The target is a muconolactone isomerase domain-containing protein from Actinomycetota.

Target sequence: MNSYMVVATFKDGVTQEEIRELIPAEQAQAKVLEEKGLLGVIKVAMPRRTVFIEAFAQDETDLASTIASLPLAKLWDLEFFATTPPAGTLPQ

Starting nanobody, numbered sequentially rather than by an antibody scheme: QVQLQESGGGLVQAGGSLRLSCAASGSLDSFYMTGWYRQAPGKEREFVAGIFWFGITIYADSVKGRFTISRDNDTVYLQMNSLKPEDTAVYYCAASSQLTFGSVSRHAYWGQGTQVTVSS

Structure prediction before any mutation:
């Protein structure tokens, strides 16, 4: 398993109602992925409407499929970054 | 690290109201969602209401129209109206730094719970 950071920013024009309608399905799918160890800790950036999602996959193809399985993914602009810990240490 | 403390539980007759509070020891701004769960005797803990960092609220079908979640700074409230005996449970406040509350304690923080008892 490789480590990734997924940067998910809501597309322009996405409404709160569109998000709210998908939340029940999003919660169900996210639970499945978290229980499989495919999603980790997240950070949020309110001014940018952005979620930073720690994720784990064998490669970017599997990562893309995993993230696309989340109902909210169709409302996001996505970027994937392969990550490694800094040599000898982790962030605090 | 945040500690959550619920208050406002008690005994109430059916049709009555209660307001639960959840005070956080630190900022809730870093959490993806905060909310309320409940557990009745002999049942699994179940979702009641949640509020996301982008402000959307969600409710379990069984409480829609009767319960309202709100947040003021680092305190989350659950206004419970038209209470039914089926609402009897321990109510837990929770905050999550994952997309869900998950079962892993390092990613979700839970309060100790407050008892709500609704008599018929």
């Amino acid at each position: 398993m490789n480590s990734y950071m997924v940067v998910a920013t809501f597309k322009d024009g996405v409404t709160q109602e569109e998000i709210r309608e998908l939340i029940p399905a999003e919660q169900a799918q996210a639970k499945v992925l978290e229980e499989k160890g495919l999603l980790g800790v997240i950070k949020v950036a309110m001014p940018r409407r952005t979620v930073f999602i720690e994720a784990f996959a064998q490669d970017e193809t599997d990562l893309a499929s995993t993230i696309a399985s989340l109902p909210l993914a169709k409302l996001w602009d996505l970027e994937f970054f392969a990550t490694t810990p800094p040599a000898g240490t982790l962030p605090q | 690290q945040v500690q959550l403390q619920e208050s406002g539980g008690g005994l109430v007759q059916a049709g009555g109201s209660l307001r639960l509070s959840c005070a956080a020891s630190g900022s809730l701004d870093s959490f993806y969602m905060t909310g309320w769960y409940r557990q009745a005797p002999g049942k699994e803990r179940e979702f009641v209401a949640g509020i996301f960092w982008f402000g959307i609220t969600i409710y379990a079908d069984s409480v829609k129209g009767r319960f309202t979640i709100s947040r003021d700074n680092d305190t989350v409230y659950l206004q419970m109206n038209s209470l039914k005996p089926e609402d009897t449970a321990v109510y837990y406040c929770a905050a999550s730094s994952q997309l869900t509350f998950g079962s892993v304690s390092r990613h979700a923080y839970w309060g100790q719970g407050t008892q709500v008892t609704v008599s018929s």

Nothing here has been measured: all structures and effects on binding are computational predictions.

## Trial 1: position 56

The first mutation takes the binder's isoleucine 56 to valine. Ile56, in CDR2, rests against target Gln16, Ile19 and Arg20. With valine, the binder is expected to bind about as tightly. Val56 keeps these neighbours and adds a backbone hydrogen bond to Gln16, so a slightly shorter branched side chain seems to serve equally well. The starting design remains the current lead.

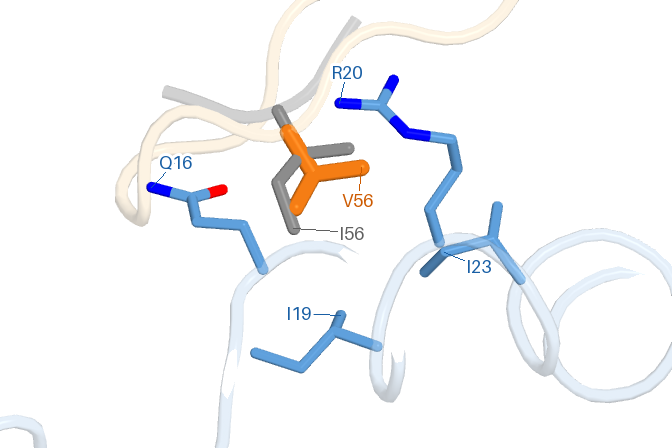
Isoleucine 56 to valine, with the old side chain gray, the new one orange, and target Gln16, Ile19, Arg20 and Ile23 blue. Here and below, any dashes link polar atoms that lie close in one sampled model; the discussion ignores those that don't recur across predictions.

## Trial 2: positions 32 and 58

This trial changes tyrosine 32 to aspartate and isoleucine 58 to valine. Tyr32, in CDR1, lies against target Ile42 and Val51, while Ile58, in CDR2, meets target Ile23. For predicted binding, the pair is severely detrimental, and no reliable complex emerges. Putting a charge against nonpolar strand residues is a plausible cause, though the shorter Val58 may contribute.

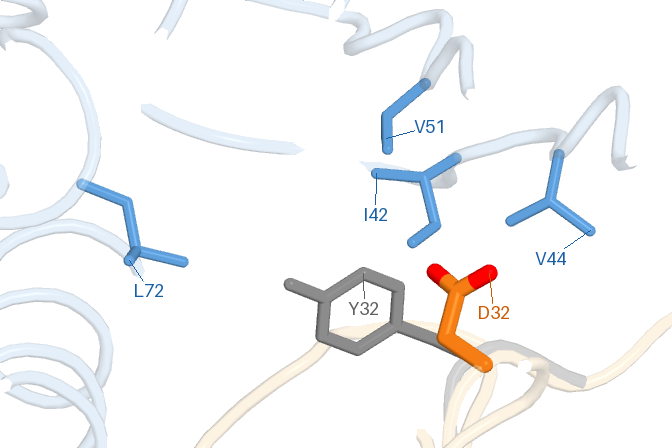
Tyrosine 32 to aspartate, laid onto the earlier design's pose, with target Ile42, Val44, Val51 and Leu72.

## Trial 3: positions 32, 52 and 56

Here the mutations are tyrosine 32 to phenylalanine, phenylalanine 52 to asparagine and isoleucine 56 to lysine. The old residues touch, respectively, target Ile42 and Val51, Ile23, and the helical patch around Ile19. With all three in place, predicted binding falls steeply, and the binder's placement becomes uncertain. Phe32 keeps its ring, so suspicion falls more on the polar Asn52 and on Lys56, which could repel target Arg20.

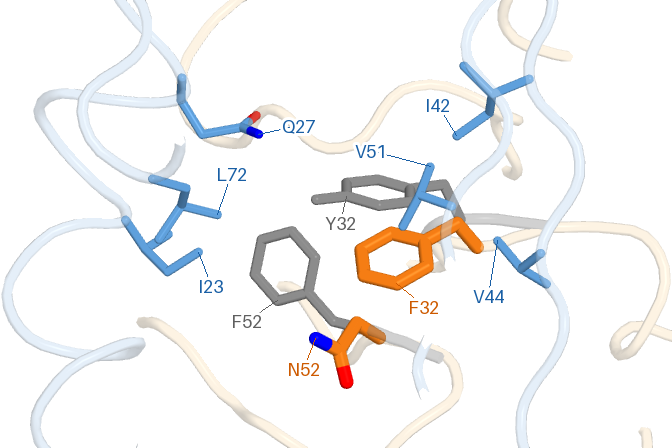
Tyrosine 32 to phenylalanine and phenylalanine 52 to asparagine, laid onto the earlier design's pose, with target Ile23, Gln27, Ile42, Val44, Val51 and Leu72.

## Trial 4: positions 32 and 56

Next come tyrosine 32 to arginine and isoleucine 56 to proline, at residues that contact the target's strands (Ile42, Val51) and a helix (Gln16 to Arg20), respectively. Computed affinity turns out far lower, with no dependable binding geometry. Arginine brings charge to a greasy surface and proline restricts the CDR2 backbone; either could be responsible.

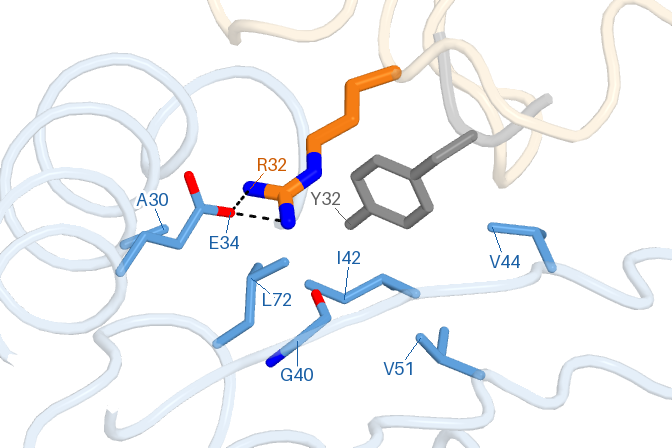
Tyrosine 32 to arginine, with target residues including Ile42, Val44, Val51 and Leu72.

## Trial 5: positions 30, 33 and 107

This variant combines serine 30 to phenylalanine, methionine 33 to glutamine and histidine 107 to leucine. Ser30 only grazes target Val44, Met33 brushes target Gln27, and His107, in CDR3, leans on target Val41. The mutant shows diminished predicted binding and cannot be placed with confidence. The modest original contacts do little to explain why.

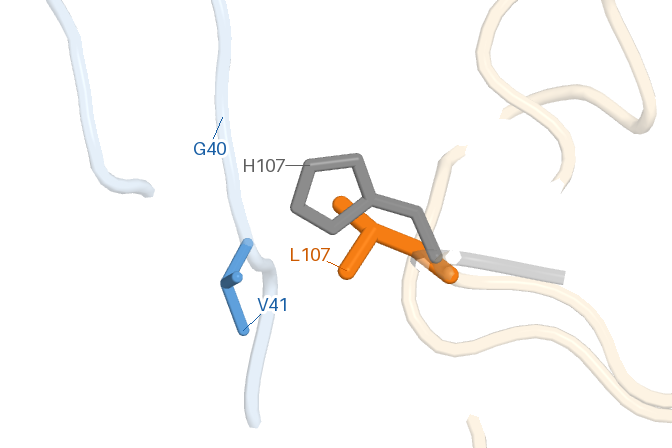
Histidine 107 to leucine, with target Gly40 and Val41.

## Trial 6: positions 52 and 100

The mutations are phenylalanine 52 to asparagine and threonine 100 to lysine. Phe52 covers target Ile23. Thr100, in CDR3, sits against target Gln27, Ala30, Lys31 and Glu34, and hydrogen-bonds to the glutamate. The modelled effect is a probable large impairment, with no trustworthy pose. Lysine might pair with Glu34 but would also approach Lys31, while Asn52 again removes a nonpolar ring. Their effects cannot be separated.

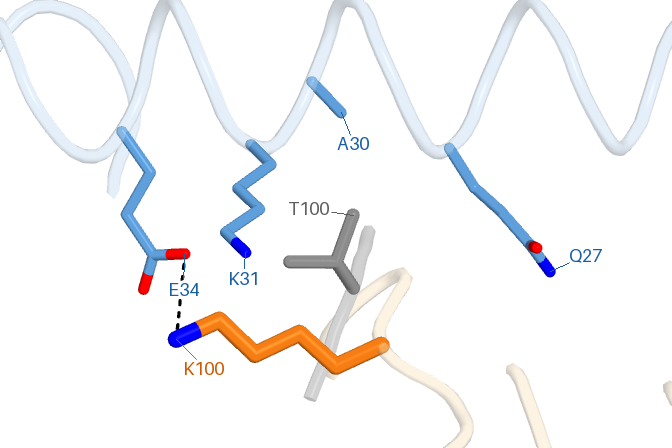
Threonine 100 to lysine, with target Gln27, Ala30, Lys31 and Glu34.

## Trial 7: positions 99 and 100

This trial pairs leucine 99 to phenylalanine with threonine 100 to alanine, the latter at the residue bonded to target Glu34. Leu99 nestles among target Ala30, Ile42 and Leu70 and makes backbone hydrogen bonds to Gln27 and Glu34. With these mutations, the binder is expected to bind much less tightly, and its position is unresolved. A rigid ring may not fit leucine's niche, and alanine has no side-chain hydrogen bond to offer.

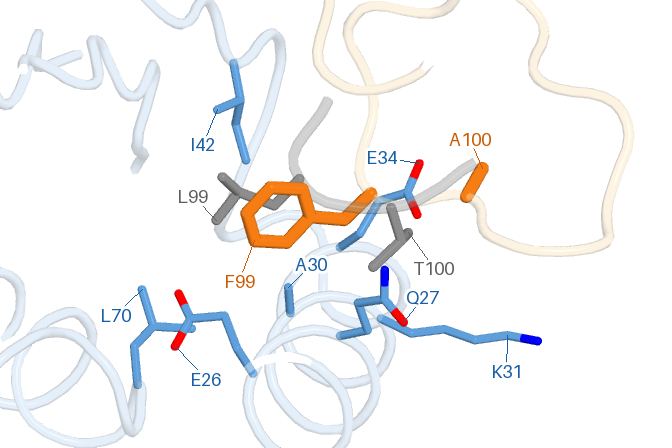
Leucine 99 to phenylalanine and threonine 100 to alanine, with target residues including Gln27, Ala30, Glu34, Ile42 and Leu70.

## Trial 8: positions 56 and 99

Now isoleucine 56 to histidine accompanies leucine 99 to phenylalanine. Ile56 borders target Ile19 and Arg20, and Leu99 lies between target Ala30 and Ile42. As far as predicted binding goes, the combination is strongly detrimental, again without a credible complex. Sharing Phe99 with trial 7 strengthens the suspicion of crowding, although the more polar His56 could also hurt.

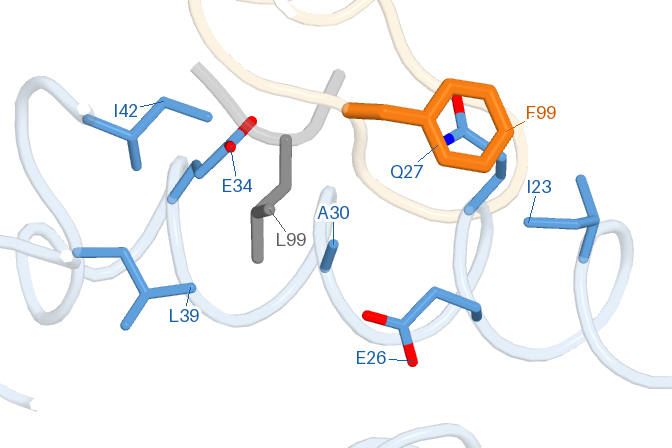
Leucine 99 to phenylalanine, laid onto the earlier design's pose, with target residues including Gln27, Ala30, Leu39 and Ile42.

## Trial 9: position 32

The only mutation is tyrosine 32 to lysine, replacing the ring beside target Ile42 and Val51. With lysine in place, predicted binding falls sharply, and no convincing pose remains. This isolates the position: one substitution here is enough. Together with the aspartate and arginine variants, it suggests that this nonpolar patch needs an uncharged, ring-like cover. Phenylalanine, tried only alongside other mutations, remains an open question.

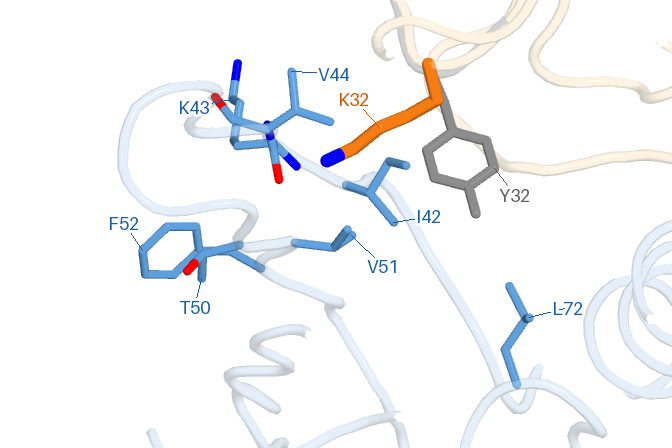
Tyrosine 32 to lysine, laid onto the earlier design's pose, with target residues including Ile42, Lys43, Val44, Val51 and Leu72.

## Trial 10: positions 58 and 99

This variant takes isoleucine 58 to phenylalanine and leucine 99 to glycine. Ile58 touches target Ile23, and Leu99 touches target Ala30, Ile42 and Leu70. Computed affinity turns out lower, and the docking is uncertain. Glycine would empty the niche and loosen the loop, which fits a preference for leucine's intermediate size, but the bulkier Phe58 may share the blame.

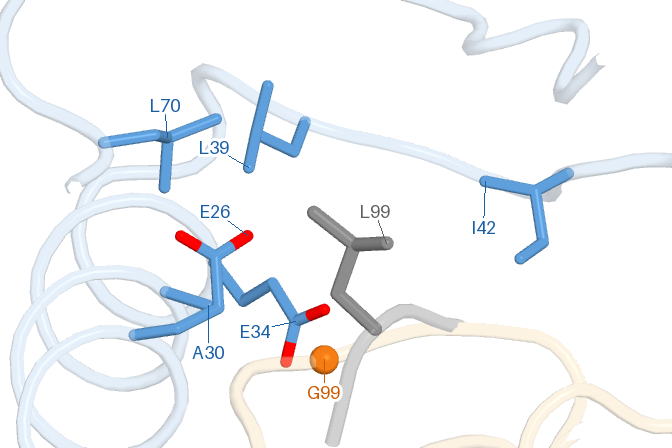
Leucine 99 to glycine, laid onto the earlier design's pose, with target residues including Ala30, Leu39, Ile42 and Leu70.

## Trial 11: position 97

The mutation is serine 97 to methionine in CDR3. Ser97 engages target Ile42 through a hydrogen bond between their backbones. The mutant shows enhanced predicted binding. Met97 keeps that bond and also lies along target Val41 and Lys43. Neighbouring side chains on a strand point to opposite faces, so methionine probably gains by covering Val41 and the hydrocarbon stem of Lys43 on their shared face. This variant becomes the current lead.

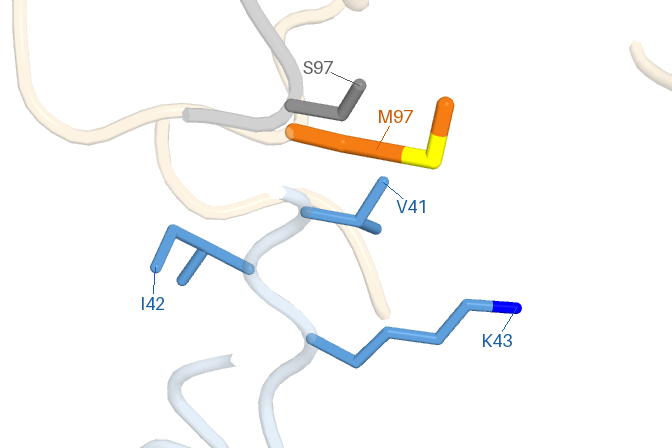
Serine 97 to methionine, with target Val41, Ile42 and Lys43.

## Trial 12: position 55

Here the mutation is glycine 55 to proline, at a CDR2 residue with no consistent target contact. The modelled effect is a probable impairment, and the complex is no longer well defined. Lost contacts cannot explain this. Glycine permits backbone angles that proline forbids, so the turn presenting the binder's Trp53 and Phe54 may be distorted.

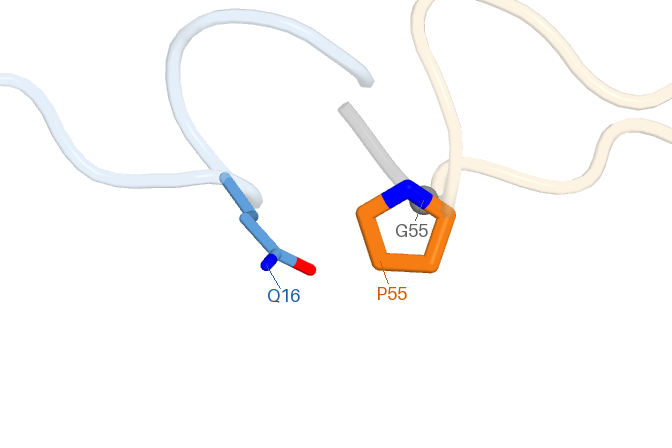
Glycine 55 to proline, with target Gln16.

## Trial 13: positions 57 and 100

This trial combines threonine 57 to isoleucine and threonine 100 to histidine. In the current lead, Thr57 has a backbone hydrogen bond to target Arg20, while Thr100 touches target Ala30 and Lys31 and bonds to Glu34. With both mutations, the binder is expected to bind more tightly. Ile57 merely skims Arg20. His100 hydrogen-bonds to Gln27, including its backbone, retains Ala30 and Lys31, and makes a backbone hydrogen bond to Glu34. A polar ring plausibly suits this helix face, though its contribution is not isolated. Both mutations join Met97 in the current lead.

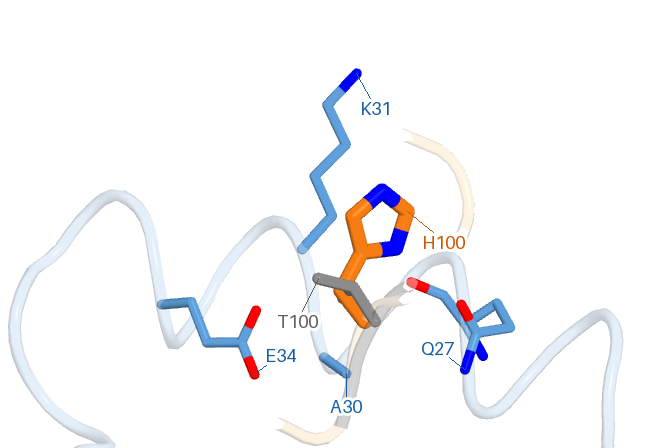
Threonine 100 to histidine, with target Gln27, Ala30, Lys31 and Glu34.

## Trial 14: positions 29, 30 and 54

The mutations are aspartate 29 to glutamate, serine 30 to aspartate and phenylalanine 54 to leucine. Asp29 lightly touches target Val44, and Ser30 pairs with it backbone to backbone. Phe54 rests on target Ile19, with a backbone hydrogen bond to Gln16. For predicted binding, the set is highly detrimental, leaving no reliable pose. Extra charge beside the strand pairing or loss of the aromatic ring could each account for it.

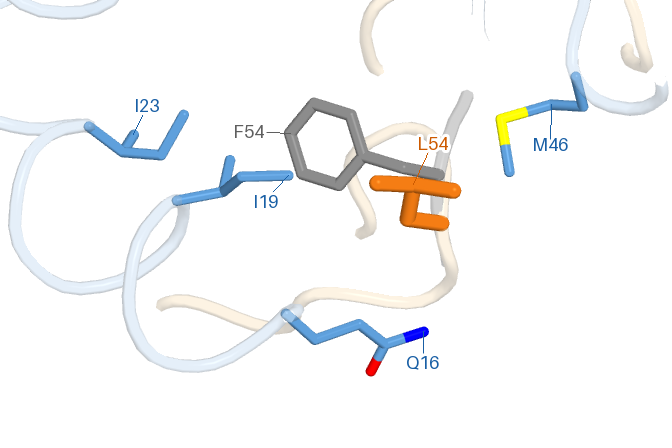
Phenylalanine 54 to leucine, with target Gln16, Ile19, Ile23 and Met46.

## Trial 15: position 106

This trial changes arginine 106 to asparagine. Arg106, in CDR3, hydrogen-bonds to the backbone of target Glu34. With asparagine in place, predicted binding falls. Asn106 makes no lasting contact, and the binder's Met97 loses touch with target Lys43. Asparagine is probably too short to reach the helix, and the rest of the loop may shift as a result.

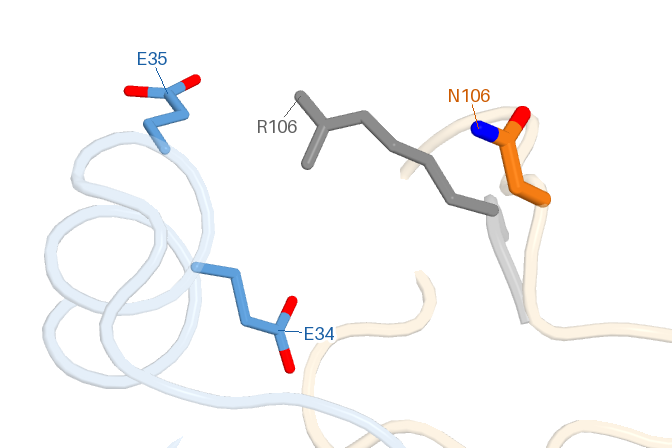
Arginine 106 to asparagine, with target Glu34 and Glu35.

## Trial 16: positions 53 and 98

Next are tryptophan 53 to leucine and glutamine 98 to serine. Trp53 spans target Phe10, Val44, Met46, Arg49 and Val51, and Gln98 lies against target Glu34. Computed affinity turns out higher. Leu53 keeps Phe10, Val44 and Met46, while Ser98 only brushes Glu34 and Ile42. The binder's Phe54 gains packing with target Phe10, Gln16 and Met46, though Ile56 leaves Arg20. Both new side chains touch less, so the gain may lie in how the loops settle. Both are carried into the current lead.

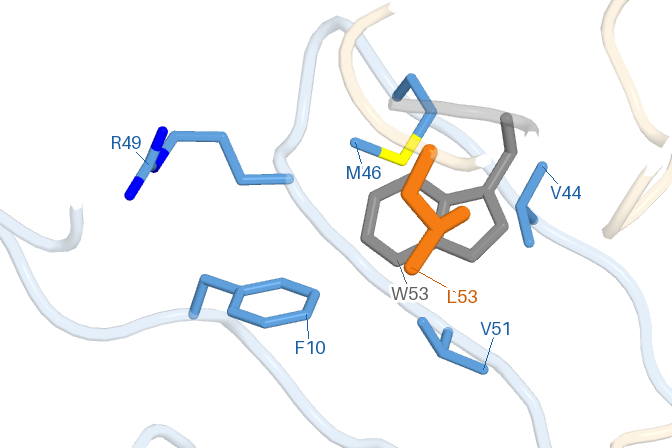
Tryptophan 53 to leucine, with target Phe10, Val44, Met46, Arg49 and Val51.

## Trial 17: positions 98 and 101

This variant returns serine 98 to glutamine and takes phenylalanine 101 to serine. Ser98 makes only glancing contact with target Glu34 and Ile42; Phe101 lies against target Gln27 and has a backbone hydrogen bond to it. The mutant shows diminished predicted binding. Gln98 touches and hydrogen-bonds to Glu34, while Ser101 keeps only the backbone bond. CDR2 picks up some contacts, but Leu53, Leu99 and Arg106 lose packing with target Val44, Leu39 and Glu34, respectively. Those losses may outweigh the new bond.

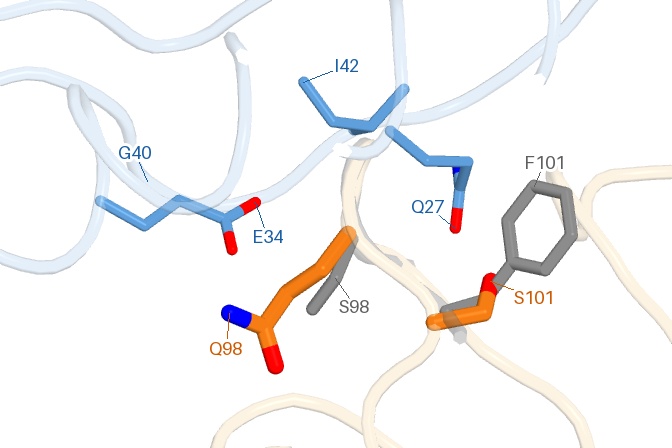
Serine 98 to glutamine and phenylalanine 101 to serine, with target Gln27, Glu34, Gly40 and Ile42.

## Trial 18: positions 57 and 101

Here isoleucine 57 to threonine accompanies phenylalanine 101 to serine. In the current lead, Ile57 has a backbone hydrogen bond to target Arg20, and Phe101 sits against target Gln27. The modelled effect is a probable impairment. Thr57 keeps its bond, Ser101 hydrogen-bonds to Gln27, and Ser98 gains a bond to target Glu34. However, Leu99 loses its backbone bonds to Gln27 and Glu34 and its contact with target Leu39. In this setting, removing the ring may unseat the tip of CDR3.

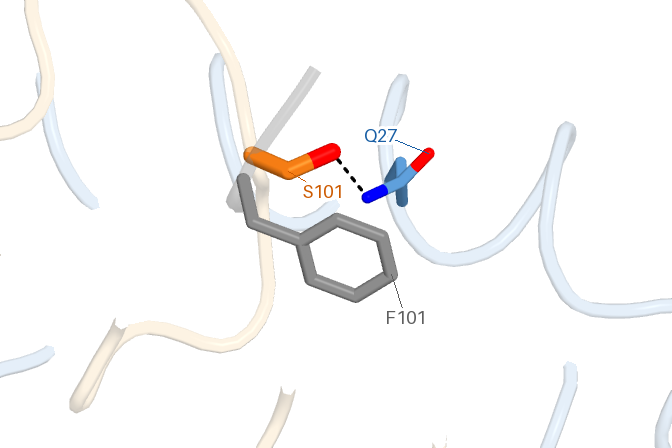
Phenylalanine 101 to serine, with target Gln27.

## Trial 19: positions 53, 57 and 101

The mutations are leucine 53 to tryptophan, isoleucine 57 to threonine and phenylalanine 101 to serine. Leu53 touches target Phe10, Val44 and Met46, while Ile57 and Phe101 engage target Arg20 and Gln27. With all three, the binder is expected to bind more tightly.

Trp53 extends the contact to Arg49, Thr57 has no persistent partner, and Ser101 bonds to Gln27 through both backbone and side chain. The binder's Phe54 trades packing with target Gln16, Met46 and Arg49 for Ile23, while Asp29 reaches Met46 and Ile56 regains Arg20. Only Trp53 distinguishes this variant from trial 18, so tryptophan is favored in this background, perhaps because it fills its site more fully. That hints that the gain in trial 16 came from Ser98. This variant becomes the current lead.

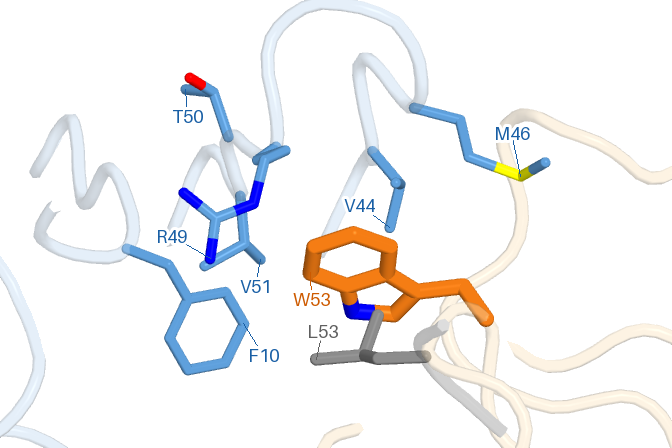
Leucine 53 to tryptophan, with target Phe10, Val44, Met46, Arg49, Thr50 and Val51.

## The resulting design

The variant from trial 19 is the best overall, with a confidently modelled interface and far better predicted binding than the starting nanobody. It carries Met97, Ser98, His100 and Ser101, while positions 53 and 57 are back to their original residues.

Final sequence: QVQLQESGGGLVQAGGSLRLSCAASGSLDSFYMTGWYRQAPGKEREFVAGIFWFGITIYADSVKGRFTISRDNDTVYLQMNSLKPEDTAVYYCAASMSLHSGSVSRHAYWGQGTQVTVSS

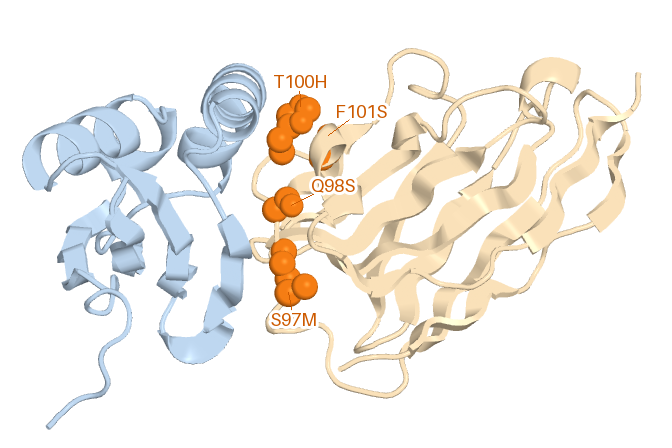
The whole final complex, with the target pale blue, the binder pale orange, and side chains that differ from the start as orange spheres.

## What this target wants

The predictions favor aromatic cover for the target's nonpolar surface: binder Tyr32 over Ile42, Val44 and Val51, Trp53 against Phe10, Val44 and Met46, and Phe52 and Phe54 along the helix bearing Ile19 and Ile23. Position 56 accepts isoleucine or valine. Binder positions 30 and 97 pair with the backbone of target Val44 and Ile42, and a long nonpolar side chain at 97 adds contact with Val41 and Lys43.

In CDR3, they favor leucine at 99, against target Leu39, Ile42 and Leu70, with polar neighbours facing the helix from Gln27 to Glu34. The best combination has serine at 98, histidine at 100 and serine at 101, although Ser101 appears in an improved design only alongside Trp53.

The clearest things to avoid, on these predictions, are lysine at 32, proline at 55 and shortening Arg106 to asparagine, each tested alone. Combined mutations also caution against other charges at 32, asparagine at 52, and much larger or smaller side chains at 99.